# Reading a nanobody interface on an ArsR family regulator

A helix-borne tyrosine, with a broad ring to lean against and a hydroxyl for hydrogen bonding, was the most distinctive residue of this site on an ArsR family transcriptional regulator. The site also took in part of another helix, a short loop with accessible backbone, and some strand residues. The binder was a nanobody of 122 residues. All structures and binding effects described here were inferred by computation, and none was observed in an experiment.

Target sequence: MNNVIENPTLMANAEALRQNARDASQMLKAMSHPDRLMLLCQLADGAERSVSELEELTDLHQPSLSQQIGVLRREGLIEGRRDGKHMFYRVADARALAILQTLYEQFCGAP

Starting nanobody: EVQLVESGGGLVQPGGSLRLSCAASGFTFSLHYMGWFRQAPGQEREFVALISPDGGSTDYEDSAKGRFTISRDNAKNTVYLQMNSLKPEDTGVYFCAAGYFRTRRAGMRGYWGQGTQVTVSS

A model of the two together, with the target as the first chain:
């Protein structure tokens, strides 16, 4: 009886499922901090925002602001664009946008 | 530089048709919900229509259903509003807007055009 050991599709499917779970968990962990969630929410209208704008809109100040942006950036949830001396950020992950949309509907949706 | 440039407005008689276009540049058009809003004199901007980033889902305010069709061409970075059976109540400045969320709320649109005038009058 060799089919379980020699069925690479079943093993590949199980391995892919485990990797997908790790990837999703990592993204959710990056999003779950209240300060990071607030930063993502301030980018949710689809416009890019500078560091100064994010500081004003969230009331997060240095060095905490840079630390939280750093986590989001390292996890690929936001990306930066330099324009002169200023950095602008935008959401960079379509899956993160989909999750943010769901959170918006559940917590901020109209009656 | 982000730009949304509306065109296609004008004066039309009741029952007539217009097709609005909105040319977009300076942002990733295919990631955004695109919408149309209108503003009559003395009124707040009101939701008209919304289309998902891939074009697969649409939403319309009640009076627009069956008369207006929103569409998009992601290869041309352009969103359209086909307006048929126009009524005097449709008169206003029509704005193209972009945001990430599927919502009727103008406050969730981060990019706006300058608007195009639509006047429905005999």
């Amino acid at each position: 009886m060799n089919n379980v050991i020699e069925n690479p599709t079943l093993m590949a499917n199980a391995e892919a499922l485990r990797q997908n779970a790790r990837d999703a968990s990592q993204m959710l962990k990056a999003m779950s901090h209240p300060d990071r969630l607030m930063l993502l929410c301030q980018l949710a209208d689809g416009a890019e925002r500078s560091v100064s704008e994010l500081e004003e809109l969230t009331d997060l100040h240095q060095p905490s602001l840079s630390q939280q942006i750093g986590v989001l950036r390292r996890e690929g949830l936001i990306e930066g664009r330099r324009d002169g001396k200023h950095m602008f950020y935008r959401v960079a992950d379509a899956r993160a946008l989909a999750i943010l949309q769901t959170l918006y509907e559940q917590f901020c949706g109209a009656p | 530089e982000v730009q949304l440039v509306e065109s296609g407005g004008g004066l039309v008689q009741p029952g007539g048709s217009l097709r609005l276009s909105c040319a977009a540049s300076g942002f990733t058009f295919s990631l955004h919900y695109m919408g149309w809003f209108r503003q009559a004199p003395g009124q707040e901007r009101e939701f008209v229509a919304l289309i998902s980033p891939d074009g697969g889902s649409t939403d319309y305010e009640d009076s627009a259903k069956g008369r207006f069709t929103i569409s998009r061409d992601n290869a041309k970075n352009t969103v359209y509003l086909q307006m048929n059976s126009l009524k005097p109540e449709d008169t206003g400045v029509y704005f193209c807007a972009a945001g990430y969320f599927r919502t009727r709320r103008a406050g969730m649109r981060g990019y706006w055009g300058q608007g195009t005038q639509v006047t429905v009058s005999s």

Numbering ran sequentially along each chain, without an antibody scheme. Every swap was made in the nanobody, and each mutant was compared with the reference, meaning the best design up to that point.

## CDR3 and CDR1 across the helices and loop

The first mutant, Y100A+F101W+R102S+T103L, rewrote a stretch of CDR3. Binder Tyr100 had rested against target Ala44, Gly46, Val91 and Leu97, and binder Phe101 against target Ala44, Leu100, Gln101 and Tyr104, the prominent tyrosine. Binder Arg102 had engaged target Gln101 and Glu105, while binder Thr103 met target Tyr104. Computationally, this mutant bound unfavorably compared with the reference. It could not be placed reliably on the target, and no single swap could be blamed.

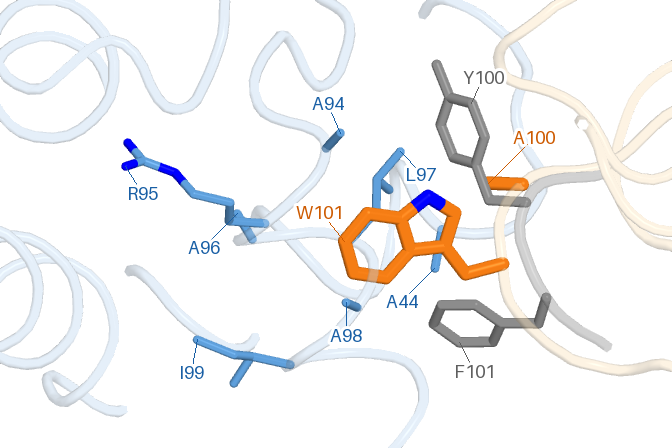
F101W and Y100A are overlaid on the reference pose near target Ala44 and Leu97, with old side chains gray, new ones orange and target residues blue. Each close-up shows one of several predicted models, with close polar atoms joined by dashes; the text counts only contacts that most of the models share.

H32Y changed a CDR1 histidine that had lain against target Gly46 and hydrogen-bonded to its backbone. The swap was predicted to leave the nanobody less able to bind. The new contacts were uncertain, but tyrosine carries its polar group farther out than histidine and may have overshot that backbone.

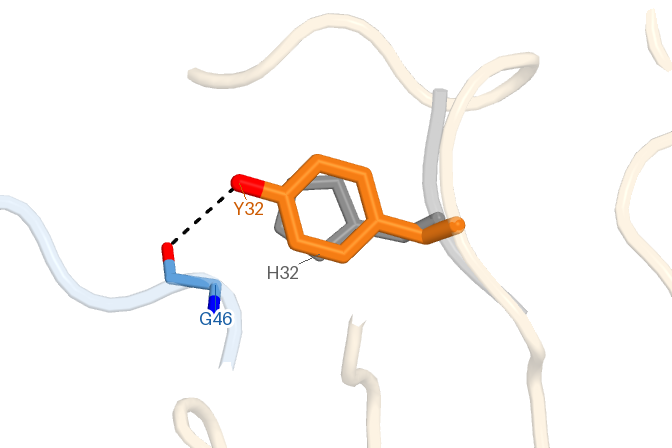
H32Y is shown beside target Gly46.

T103I replaced the threonine that had both touched and hydrogen-bonded to target Tyr104. Carrying it, the binder formed a weaker modelled interaction than the reference did. No dependable structure emerged. Isoleucine keeps threonine's branching but is larger and has no hydroxyl, so the missing hydrogen bond was a plausible cause.

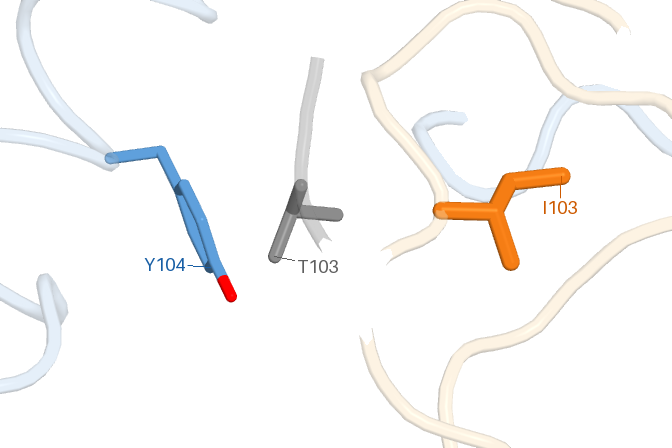
T103I is overlaid on the reference pose beside target Tyr104.

R102Y exchanged an arginine that had formed a salt bridge with target Glu105, lain along target Gln101 and bonded to that glutamine through its own backbone. The swap lowered predicted affinity. The tyrosine's placement was unresolved, though a rigid, neutral ring probably suited this polar helix surface less than a flexible, positive chain.

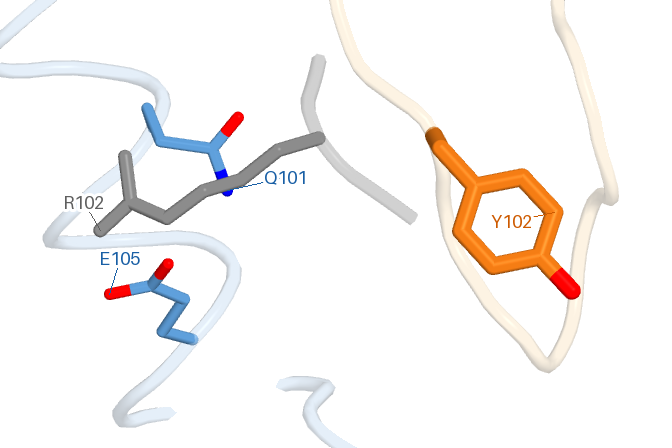
R102Y is overlaid on the reference pose with target Gln101 and Glu105.

## Along the loop from Asp45 to Glu48 of the target

Y111F removed the hydroxyl from a CDR3 tyrosine that had covered target Gly46 and Ala47 and hydrogen-bonded to the backbone of target Glu48. The mutant's computed grip was looser than before. Its geometry remained in doubt, but because the ring was retained, the result suggested that the hydroxyl's bond to the loop mattered.

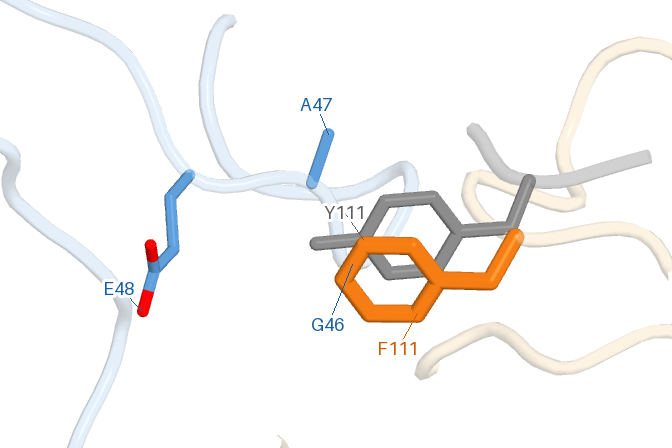
Y111F is shown with target Gly46, Ala47 and Glu48.

T28S+G99D+G110R+Y111H changed that tyrosine along with several small residues. Binder Thr28 had only grazed target Arg90, and binder Gly99 had grazed target Asp45, with which binder Gly110 shared a backbone-to-backbone hydrogen bond. Predicted affinity stood below that of the reference. There was no trustworthy pose to inspect. Side chains in place of the glycines might have crowded the loop, although losing the tyrosine could have been enough.

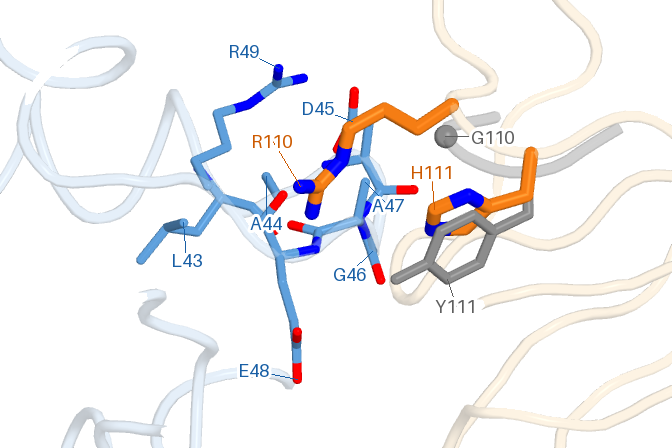
Y111H and G110R are overlaid on the reference pose along target Leu43 to Arg49.

G99R+F101V+R102V+G110L replaced the same glycines beside target Asp45, together with the phenylalanine and arginine that had met the target helix around Gln101. In the calculations, this binder compared unfavorably with the reference. Its contacts could not be assigned, leaving shorter reach toward the helix and added bulk at the loop as possible explanations.

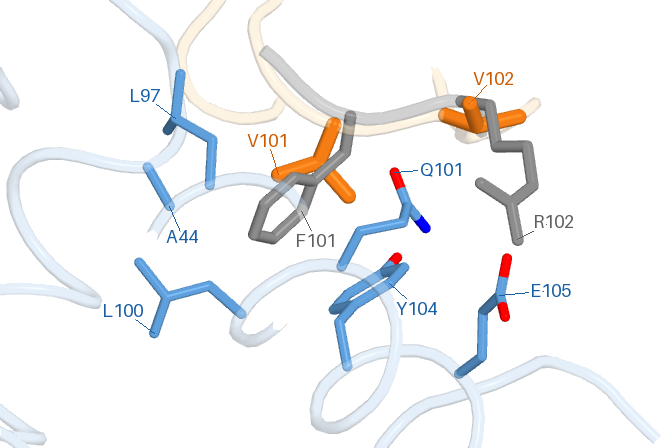
F101V and R102V are overlaid on the reference pose near target Ala44, Gln101, Tyr104 and Glu105.

H32F+G110V altered the histidine bonded to the backbone of target Gly46 and the glycine bonded to that of target Asp45. The pair was expected to leave the nanobody less able to bind, and no clear binding arrangement was found. Phenylalanine cannot reproduce histidine's side-chain hydrogen bond, and valine restricts backbone shapes that glycine allows, so either could have contributed.

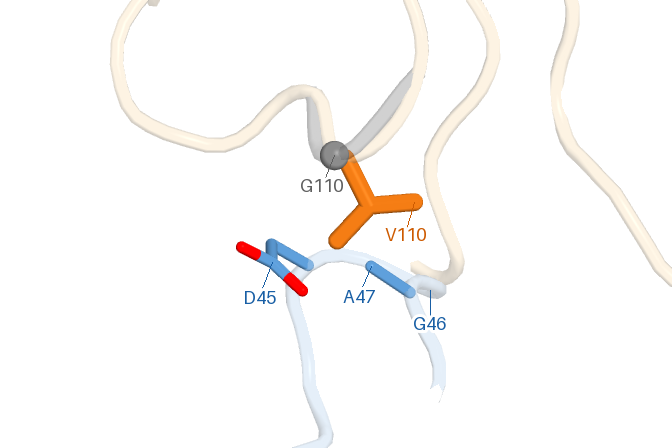
G110V is overlaid on the reference pose beside target Asp45, Gly46 and Ala47.

## The target surface around Ala44 and Arg90

Y100L put an aliphatic side chain where tyrosine had spanned target Ala44, Gly46, Val91 and Leu97. With it, the binder's computed interaction was weaker than that of the reference. The leucine could not be located with confidence. Hydrophobicity alone seemed insufficient here, perhaps because the patch suited tyrosine's length, flat ring or polar tip.

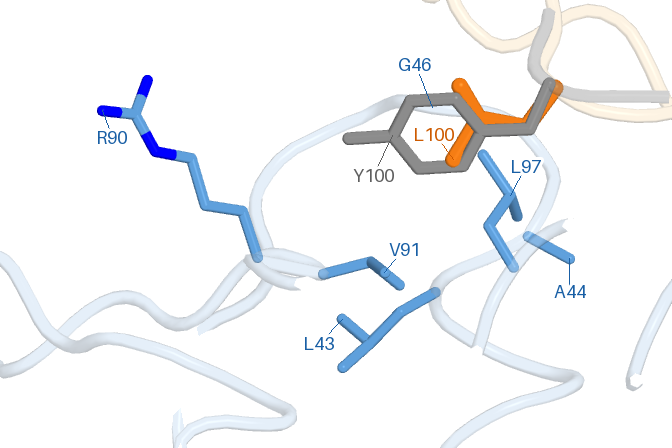
Y100L is shown among target Ala44, Gly46, Val91 and Leu97.

T28E+F101T changed the threonine at the fringe of target Arg90 and the phenylalanine lodged against target Ala44, Leu100, Gln101 and Tyr104. Together the swaps lowered predicted affinity. No reliable complex was obtained. A small, polar threonine might have covered that largely nonpolar surface poorly, but its effect was not separated from the glutamate's.

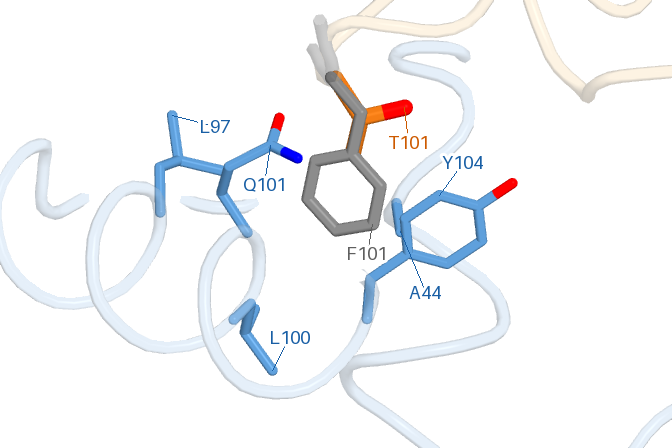
F101T is overlaid on the reference pose near target Ala44, Leu100, Gln101 and Tyr104.

L31D placed an acid in CDR1, where leucine had made no lasting contact with the target. This mutant's predicted grip was tighter than before, and it became the reference. Binder Asp31 formed a salt bridge with target Arg90, and elsewhere binder Met108 gained contact with target Asp45. The likely benefit was that an idle hydrophobic position now complemented a nearby positive charge.

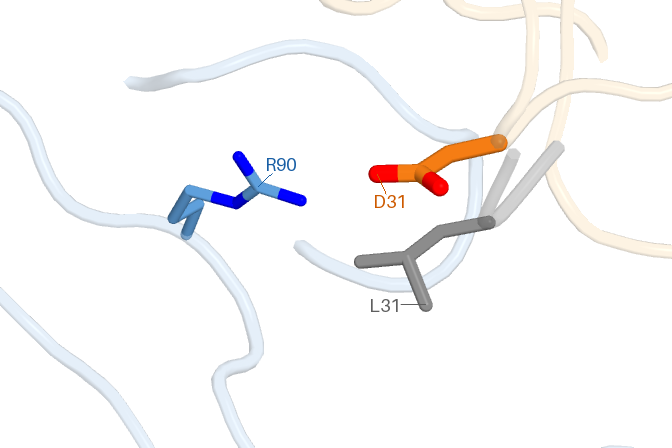
L31D is shown with target Arg90.

## The target's Tyr104 helix and its neighbors

F101M+Y111Q replaced the phenylalanine lying between target Ala44 and the Tyr104 helix, and the tyrosine that touched target Ala47 and bonded to the backbone of target Glu48. Modelled affinity stood far below that of the reference. The new side chains had no dependable placement. Giving up both rings may have loosened the hold on helix and loop at once, though their shares were unknown.

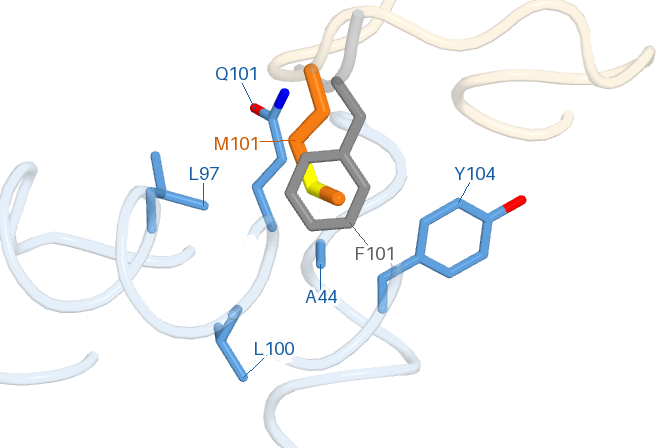
F101M is overlaid on the reference pose among target Ala44, Leu100, Gln101 and Tyr104.

D31L+F101L+R102K+R105D changed the aspartate paired with target Arg90, the same phenylalanine, and two arginines. In this reference, binder Arg102 only skimmed target Gln101 and Glu105. Binder Arg105 lay against target Tyr104 and hydrogen-bonded to it and to the backbone of target Cys108 and Ala110. Computationally, the mutant bound favorably compared with the reference, and all four swaps were carried forward.

Binder Leu101 sat against target Ala44, Gln101 and Tyr104, binder Lys102 bonded through its backbone to target Gln101, and binder Asp105 hydrogen-bonded to target Tyr104. Binder Tyr100 also gained a backbone-to-backbone bond with target Ala44, and binder Thr103 a bond to target Tyr104. CDR3 may therefore have settled well enough to outweigh the lost salt bridge at binder position 31, although no individual swap could take the credit.

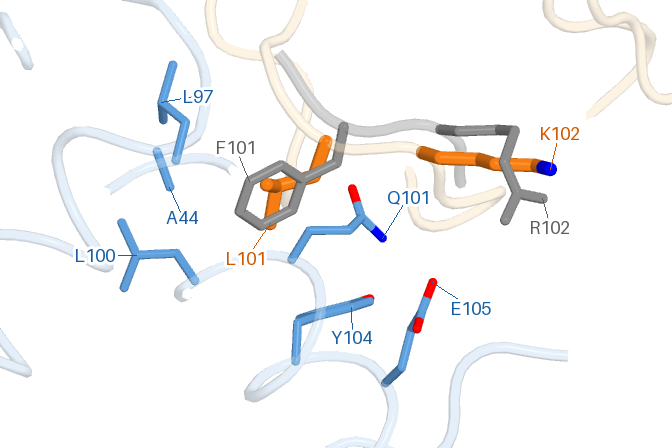
F101L and R102K are shown with target Ala44, Gln101, Tyr104 and Glu105.

Y100F+L101V trimmed neighbors that had shared target Ala44, the tyrosine extending to target Gly46, Val91 and Leu97 and the leucine to target Gln101 and Tyr104. The mutant was predicted to be far less able to bind than the reference. Without a credible pose, contacts could not explain so large a drop. Valine may have been too short, the tyrosine hydroxyl may have mattered, or both.

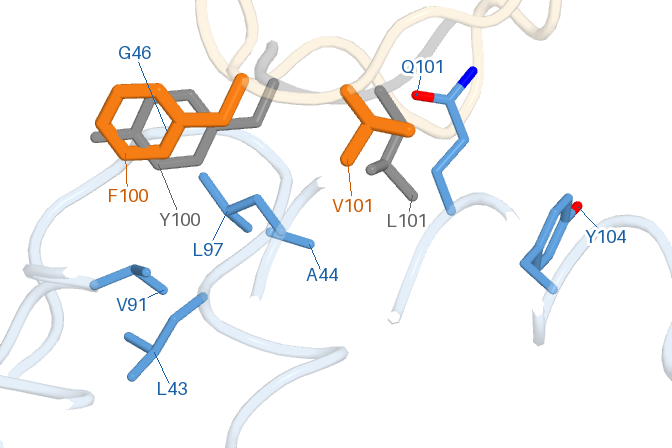
Y100F and L101V are shown near target Ala44, Val91, Leu97, Gln101 and Tyr104.

## From the target's Arg90 strand across to Tyr104

T28E+L31D introduced acids at two CDR1 positions that had no persistent target contact in the reference. Carrying them, the binder formed a stronger predicted interaction, and this mutant became the reference. Binder Glu28 and Asp31 each only brushed target Arg90, so direct contacts explained little. A diffuse attraction between the acidic loop and the arginine was a reasonable inference. The earlier mutant containing T28E had also carried F101T, so the glutamate's own contribution remained unknown.

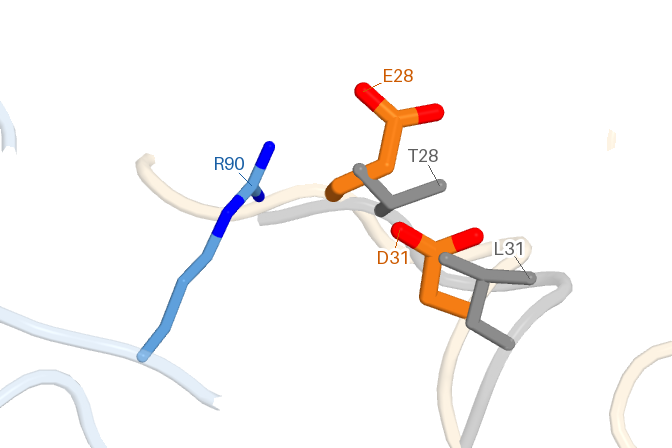
T28E and L31D are shown beside target Arg90.

D105F put an aromatic ring in place of the aspartate that had hydrogen-bonded to target Tyr104. The swap sharply lowered computed affinity, and the mutant could not be positioned with any assurance. Both arginine and aspartate had been able to bond to that tyrosine, which suggested that this position called for a polar partner more than for a particular charge.

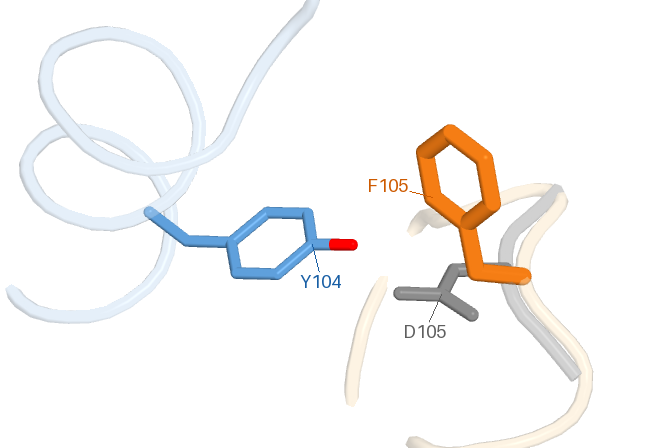
D105F is overlaid on the reference pose beside target Tyr104.

Y100R+K102R replaced the tyrosine resting on target Ala44, Gly46, Val91 and Leu97, and the lysine whose backbone bonded to target Gln101. Expected affinity stood below that of the reference. Binder Arg102 kept the backbone bond. Binder Arg100 still touched target Gly46 and Leu97 and bonded to the backbone of target Val91, but it no longer covered target Ala44 and brought its positive charge close to target Arg90. Binder His32 also lost its packing against target Gly46. Repulsion and poorer packing probably outweighed a salt bridge gained between binder Asp31 and target Arg90.

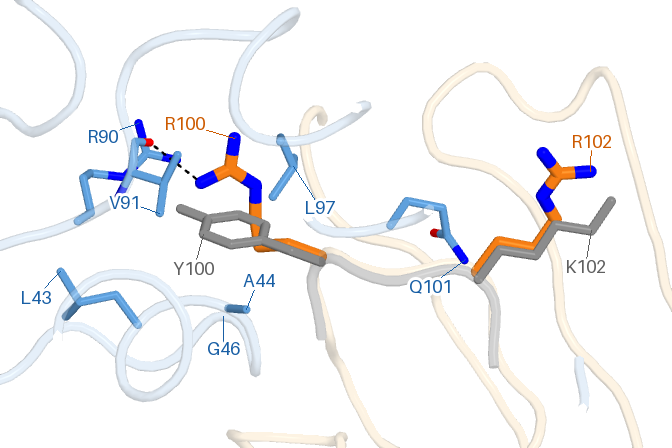
Y100R and K102R are shown with target Ala44, Gly46, Arg90, Val91, Leu97 and Gln101.

## The interface as a whole

The best design overall carried T28E+L31D+F101L+R102K+R105D. Its predicted binding ranked far above that of the starting nanobody, and its interface was modelled with moderate confidence.

Final nanobody: EVQLVESGGGLVQPGGSLRLSCAASGFEFSDHYMGWFRQAPGQEREFVALISPDGGSTDYEDSAKGRFTISRDNAKNTVYLQMNSLKPEDTGVYFCAAGYLKTRDAGMRGYWGQGTQVTVSS

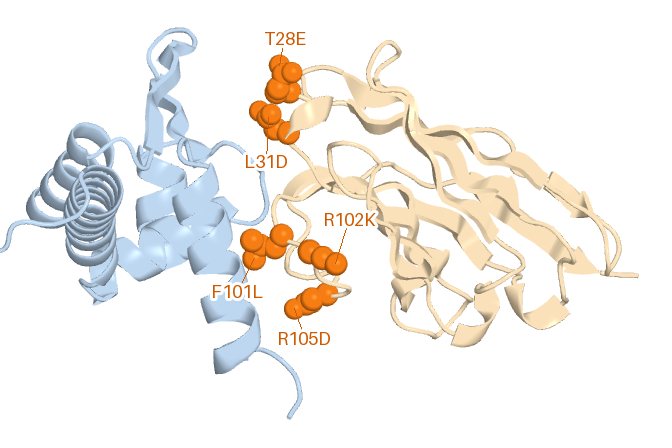
The whole final complex is shown with the target pale blue, the binder pale orange and the side chains that differ from the start as orange spheres.

The predictions favored an interface carried mainly by CDR3. Its nonpolar center was binder Tyr100 over target Ala44, Gly46, Val91 and Leu97, with binder Leu101 and Met108 reaching between target Ala44 and Tyr104. Beside them, the favored residues were polar: binder Thr103 and Asp105 as hydrogen-bond partners for target Tyr104, and a flexible, positive residue at binder position 102, whose backbone met target Gln101. The binder's Leu101, Lys102 and Asp105 had arrived together and were best supported as a set.

Along the target loop, the predictions favored keeping binder His32, Gly110 and Tyr111 for their hydrogen bonds to its backbone. Near target Arg90 they favored negative charge in CDR1, most clearly at position 31. They disfavored hydrophobic replacements at binder positions 103 and 105, larger rings at 32, tyrosine at 102, and loss of the hydroxyl at 111. Every mutant that gave up binder Tyr100 was also predicted to bind less well, including the one that set a positive charge beside target Arg90.